Mutating a nanobody against a Bacillales ferredoxin domain protein

The target is a (2Fe-2S) ferredoxin domain-containing protein from Bacillales.

Target sequence: MDLEGRSDHFLMCHGKSCTRKGAEAVTNVIRETLAERDPAKTVHTTKTWCNGQCKHGPIVILYPKGTWYRSLTPILAKQLVLATLQQQPFFNHRFYRYTKGRFQKENDPKEG

Starting nanobody, numbered sequentially along the chain: EVQLVESGGGLVQAGGSLRLSCVASGITLKNNYLAWYRQPPGNERDWVATIYKTQSEYADSVKGRFTVSRDNAKNTLYLQMNSLEPEDTATYYCWDLDNGIWGQGTLVTVSS

Predicted complex (target, then binder):
């Protein structure tokens, strides 16, 4: 696997709790969407062991930005992939952002 | 017919202001992930701003100068551009992530 030319990397938690909460379905949607929409293979994916946020699973981390997403569903995961490919932020279920040298906890956007 | 139509571009002096509009037809913009991008002459399309529900985020180069907003009653996305600089010269596009569609663009030229 060659990281040259990659701009983003999804780290997808497959610890026991995340798996019970549907991590496999989330991973499948992420990889299927990338196979369809990322022919240049600019986004890499890796299944990881437990990341310490199991009660909020399924967890996906967007590296190198350092953004953590919680409680993903297949629909949200597809939207996350599409936003990432367009280089725009995705706010829904964003749990932590890394800014100014530290992680900052986030709340979901309110209805407009 | 489903489309997004941008307007409001034109020639403006540095330091001036413009408001761009993106009117949707055939779809509803409410609760969609909406964004503005821009393509400077001879360059790739760059992300400018995203709005989802009541939350917005901006590229570093436009923070404090540009404001994205949405009027659901008019089914219109706006970009208010203040303190314009020659580097803001570009064709500006609106993007609806949920529907996967772009507008045709509106040209903004900022003269020194």
């Amino acid at each position: 696997m060659d990281l040259e030319g990659r701009s983003d990397h999804f780290l997808m938690c497959h610890g026991k709790s995340c798996t019970r909460k549907g991590a496999e379905a989330v991973t499948n949607v992420i990889r299927e969407t990338l196979a369809e929409r990322d022919p240049a293979k600019t986004v890499h994916t890796t299944k990881t062991w437990c990341n310490g946020q199991c009660k909020h699973g399924p967890i996906v981390i967007l590296y190198p930005k350092g953004t953590w997403y919680r409680s993903l569903t297949p629909i949200l995961a597809k939207q996350l992939v599409l936003a990432t490919l367009q280089q725009q932020p995705f706010f829904n279920h964003r749990f932590y952002r890394y800014t100014k040298g530290r992680f900052q906890k986030e709340n979901d956007p309110k209805e407009g | 017919e489903v489309q997004l139509v941008e307007s409001g571009g034109g020639l403006v002096q540095a330091g001036g202001s413009l408001r761009l509009s993106c009117v949707a037809s055939g779809i509803t913009l409410k609760n969609n992930y909406l964004a503005w991008y821009r393509q400077p002459p001879g360059n790739e399309r760059d992300w400018v701003a995203t709005i989802y529900k009541t939350q917005s985020e901006y590229a570093d180069s436009v923070k404090g100068r540009f404001t994205v907003s949405r009027d659901n009653a008019k089914n219109t996305l706006y970009l208010q551009m203040n303190s314009l600089e020659p580097e803001d010269t570009a064709t500006y596009y609106c993007w609806d992530l949920d529907n996967g569609i772009w507008g045709q663009g509106t040209l903004v030229t900022v003269s020194s």

None of these binders has been made or tested, so every structure and binding outcome here is a prediction.

1. Where does the K53N/W95N mutant land relative to the starting design, our first running best? The binder's K53 lies against target P109, K110 and E111, forming a salt bridge with E111, while its W95 rests on target Q86. The mutant is predicted to land below it. No reliable bound arrangement emerges, and either the lost charge or the lost aromatic surface could be responsible.

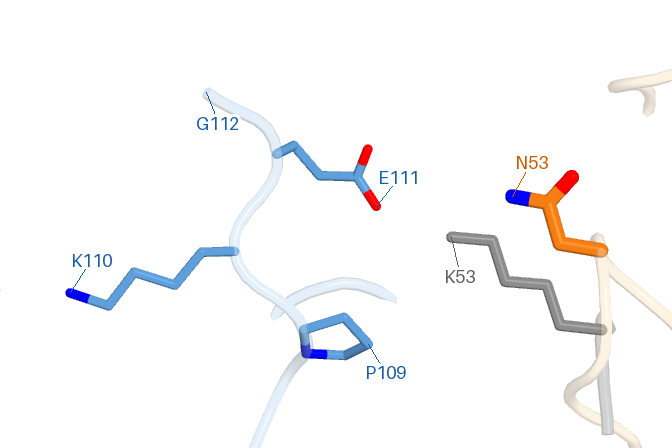
K53N beside target P109, K110, E111 and G112, with the old side chain gray, the new one orange and the target's residues blue. Each close-up shows one of several predicted models, with close polar atoms joined by dashes; some don't hold up in repeat predictions, and the text doesn't count them.

2. Does Y33G/S56R bind the target more tightly than the running best? Binder Y33 sits against target F90 and F91 and hydrogen-bonds to the N92 backbone, whereas binder S56 only grazes F91. No, predicted binding is far weaker. The mutant cannot be placed with confidence. Removing the ring is a plausible cause, though the new arginine may contribute.

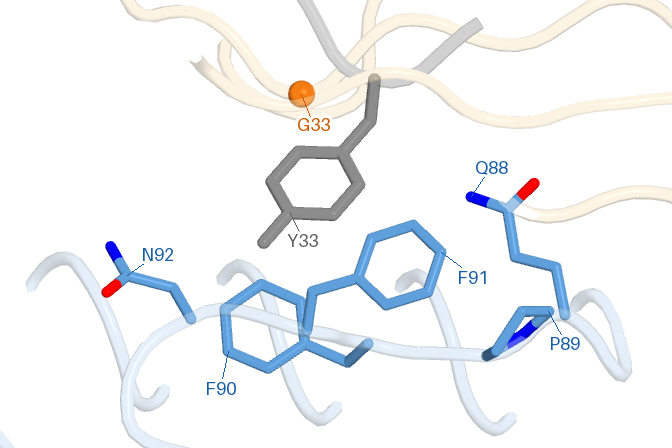
Y33G beside the target stretch from Q88 to N92.

3. Is Q55F a gain-of-affinity mutation? The binder's glutamine leans on target F91 and P109. No, it reduces predicted affinity. Phenylalanine looks like a natural partner for these nonpolar neighbours, but without a trustworthy pose, the contacts cannot explain the drop.

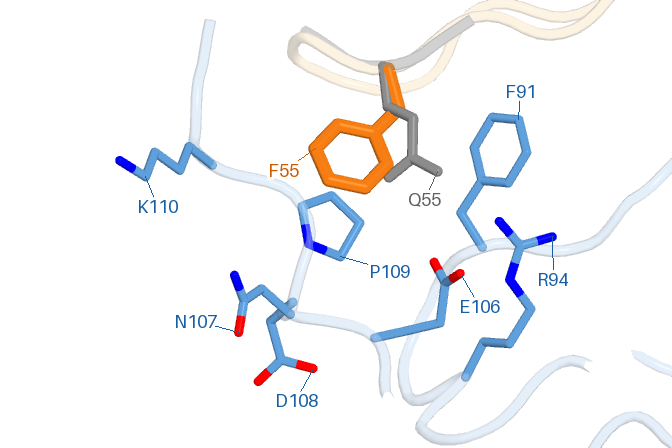
Q55F with target F91, R94 and E106 through K110.

4. Where does T54K/S56T land against the running best? Binder T54 pairs its backbone with that of target K110, makes a further hydrogen bond to the same backbone, and touches G112. Binder S56 skims target F91. The prediction puts the mutant below it. K54 keeps the backbone pairing and lies along target K110 to G112, and binder T50 gains contact with target Q88, but the further bond disappears. T56 stays peripheral. Threonine's hydroxyl at 54 may be worth more than the added packing.

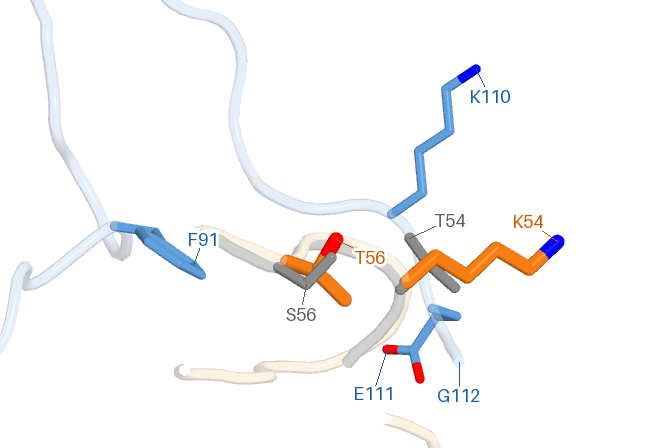
T54K/S56T with target F91, K110, E111 and G112.

5. Does Y52L/E57W hold the target more tightly? Binder Y52 contacts target F91, N92 and P109, while binder E57 rests on P89 and F91 and forms salt bridges with target R94 and R97. No, modelled binding is weaker. The pose is uncertain, but tryptophan cannot replace the charge and leucine lacks tyrosine's flat face, so either could matter.

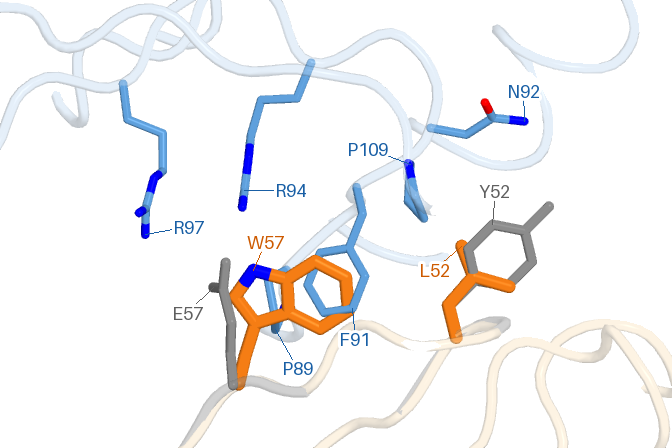
Y52L/E57W overlaid on the earlier design's pose, with target P89, F91, N92, R94, R97 and P109.

6. Does T28S/D98L bring a gain in affinity? Binder T28 has no lasting contact with the target, and binder D98 hydrogen-bonds to target Q79. Yes, predicted affinity improves, and both mutations join the running best. S28 stays out of contact, while L98 trades the hydrogen bond for packing against Q79. That makes leucine the likelier contributor, perhaps because it is easier to bury than a charge, although neither mutation is tried alone.

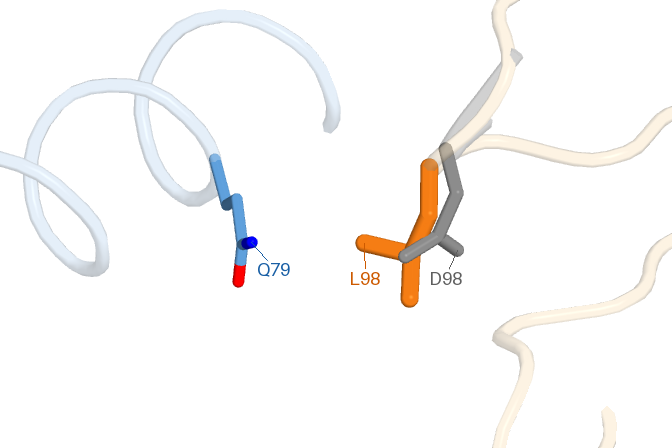
D98L beside target Q79.

7. Where does Y33W fall relative to the running best? The binder's tyrosine lies against target F90 and F91 and hydrogen-bonds to the backbones of F91 and N92. It falls below it in the prediction. Tryptophan covers F90 to N92 but makes none of those bonds, and binder Y37 and W95 lose theirs to target Q88. A bigger ring apparently cannot make up for tyrosine's hydroxyl.

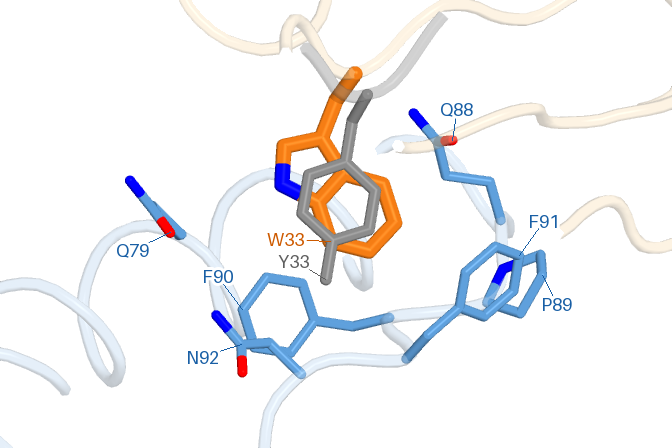
Y33W with target Q79 and Q88 through N92.

8. Is T50I/K53R a tighter binder than the running best? Binder T50 nestles against target P89 and F91, and binder K53 runs along P109 to E111, pairing with the glutamate's charge. No, binding is expected to be much weaker. No dependable pose is found. Since arginine keeps the positive charge, suspicion falls on the bulkier, nonpolar isoleucine, but the effects cannot be separated.

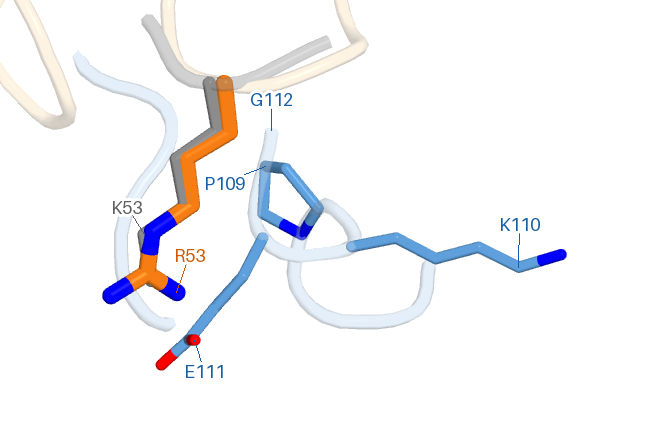
K53R beside target P109 through G112.

9. Does E57D/L98N raise affinity? Binder E57 bridges to target R94 and R97 while touching P89 and F91, and binder L98 rests on target Q79. No, computed affinity falls sharply. D57 keeps the packing but loses the salt bridges, N98 hardly reaches Q79, and binder Y37 and W95 stop hydrogen-bonding to target Q88. Aspartate seems too short to reach the arginines, though the loss at 98 may share the blame.

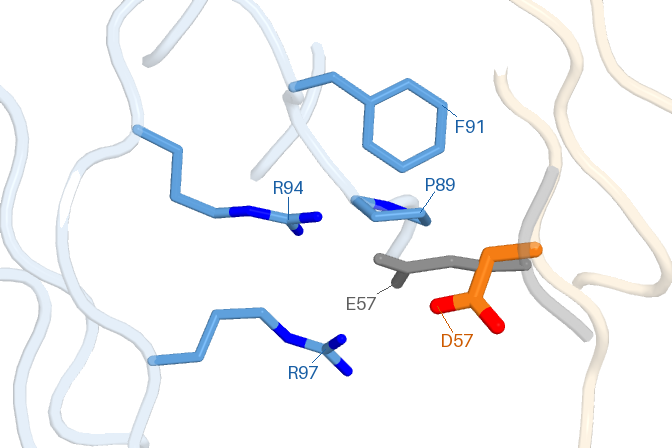
E57D with target P89, F91, R94 and R97.

10. Where does I51N land relative to the running best? The binder's isoleucine only brushes target F91. It is predicted to land above it, and becomes the running best. N51 is just as marginal a contact, but its neighbour Y52 gains a hydrogen bond to target N92. The benefit is probably indirect, perhaps through a small adjustment of this binder loop, CDR2.

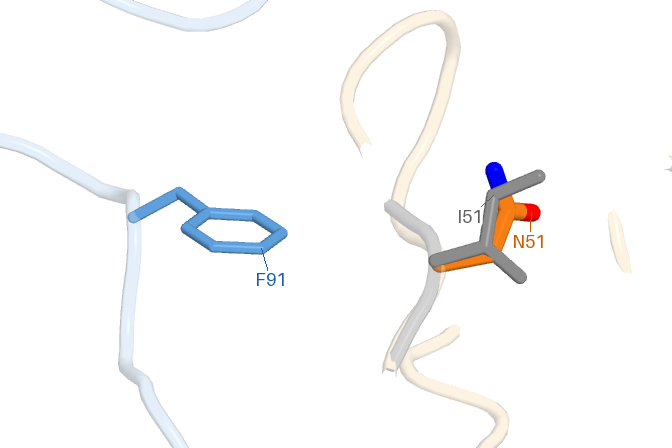
I51N beside target F91.

11. Does L98V bind more tightly than the running best? The binder's leucine sits against Q79 on a target helix. No, predicted binding is weaker. Valine scarcely reaches Q79. Binder L97 picks up target F90, but hydrogen bonds from binder Y33 to target N92 and binder Y37 to target Q88 are lost, as is binder T54's contact with G112. Position 98 seems to need length as well as nonpolar character.

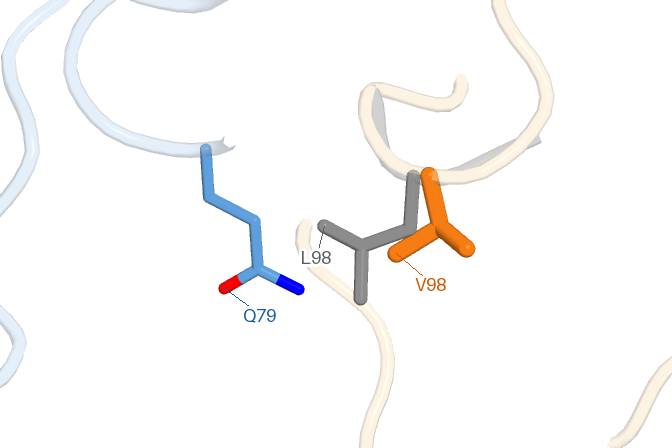
L98V beside target Q79.

12. Is Y33A/Y52D a gain-of-affinity pair? Binder Y33 covers target F90 to N92 and hydrogen-bonds to F91 and N92, while binder Y52 touches F91, N92 and P109 and also bonds to N92. No, it greatly reduces predicted affinity. The mutant has no convincing placement, plausibly because the rings that meet the target around F91 are gone.

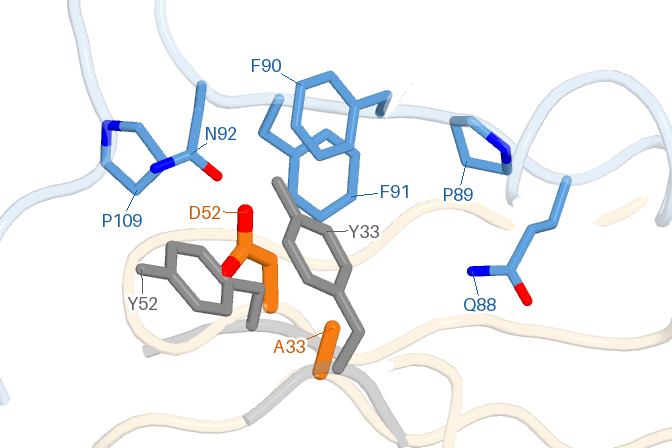
Y33A/Y52D overlaid on the earlier design's pose, with target Q88 through N92 and P109.

13. Where does Y33F/T54Q stand against the running best? Binder Y33 combines packing on target F90 to N92 with hydrogen bonds, and binder T54 holds the target's K110 backbone and touches G112. It is computed to stand below it. F33 keeps only the packing. Q54 keeps the backbone pairing, lies along K110 to G112 and swaps the further K110 bond for one to the E111 backbone. Binder W95 and L97 let go of target Q88. The missing hydroxyl at either mutated position could explain the decline.

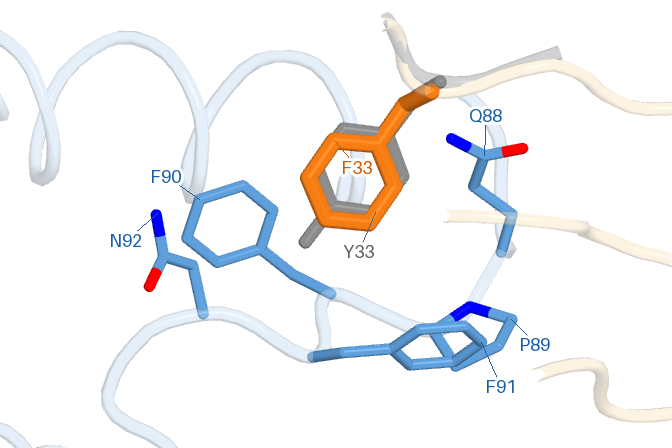
Y33F beside target Q88 through N92.

14. Does N51D/S56V bind the target more tightly? Both original binder residues make only glancing contact with target F91. No, modelled binding is far weaker. There is no reliable pose, and such faint contacts do not explain so large a loss. A new charge or a branched side chain might disturb the shape of CDR2.

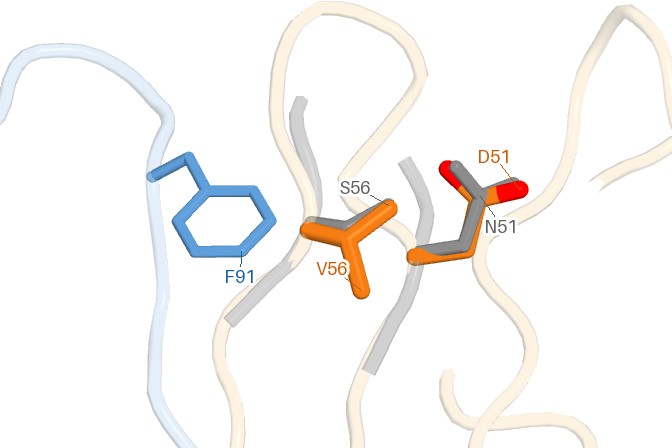
N51D/S56V overlaid on the earlier design's pose, with target F91.

15. Is N51W a gain-of-affinity mutation? The binder's asparagine sits just within reach of target F91. No, it lowers predicted affinity. W51 finds no steady partner on the target. Binder Y37 gains packing on target Q86 but loses its hydrogen bond to Q88, and binder Y33 and Y52 lose bonds to target N92. Again, position 51 appears to act through other residues.

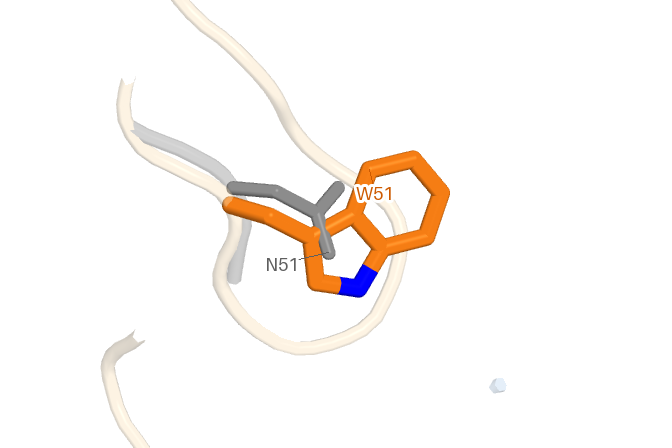
N51W, with no target residue close enough to be drawn.

16. Where does Y33N/L97V land relative to the running best? Binder Y33 packs and hydrogen-bonds along target F90 to N92, and binder L97 touches target L82, A83 and Q88. The prediction places it below. N33 still bonds to F91 and N92 but packs only against F90, while V97 contacts Q79, A83 and F90. Binder W95 gains packing on L82, A83 and Q88, but it and binder T50 lose hydrogen bonds to Q88, and binder T54 leaves G112. Polar contacts alone may not replace the ring, though the shorter V97 could also be costly.

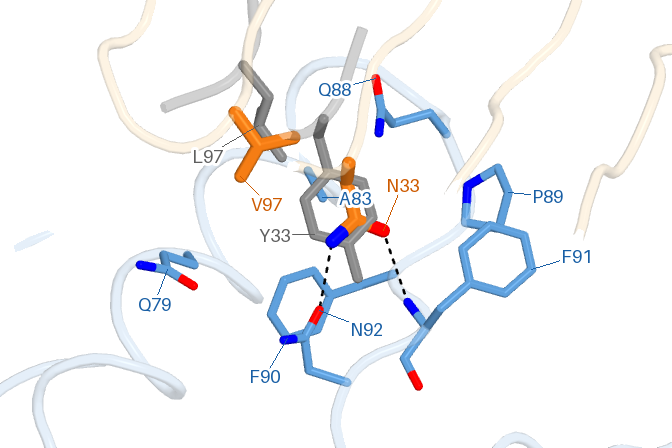
Y33N/L97V with target Q79, A83 and Q88 through N92.

The best design overall carries T28S/I51N/D98L. It is predicted to bind far better than the start, with moderate confidence in its modelled interface.

Final sequence: EVQLVESGGGLVQAGGSLRLSCVASGISLKNNYLAWYRQPPGNERDWVATNYKTQSEYADSVKGRFTVSRDNAKNTLYLQMNSLEPEDTATYYCWDLLNGIWGQGTLVTVSS

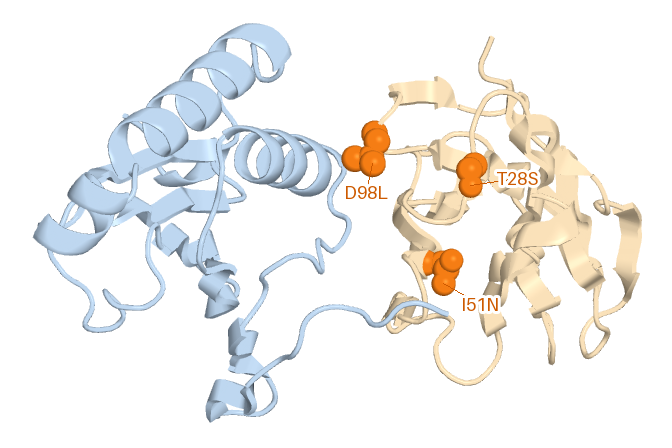
The whole final complex, with the target pale blue, the binder pale orange and the side chains that differ from the start as orange spheres.

The predictions favor a binder that grips the target's Q88 to N92 loop with both rings and hydrogen bonds. Tyrosine at binder position 33 supplies both, supported by Y52, Y37, W47 and a small, polar T50. Around this core, the favored design keeps a glutamate at 57 long enough to reach target R94 and R97, a lysine at 53 facing target E111, and a threonine at 54 for the target's K110 backbone. Against the target helix it uses W95, L97 and a leucine at 98 that reaches Q79. Asparagine is preferred at binder position 51, apparently indirectly.

The predictions disfavor tryptophan at binder positions 33 and 51, phenylalanine at 55 and valine at 98. They also argue against removing the rings at 33 and 52 or shortening the acid at 57, although that evidence, like the evidence at 50, 53, 54, 95 and 97, comes only from paired mutations.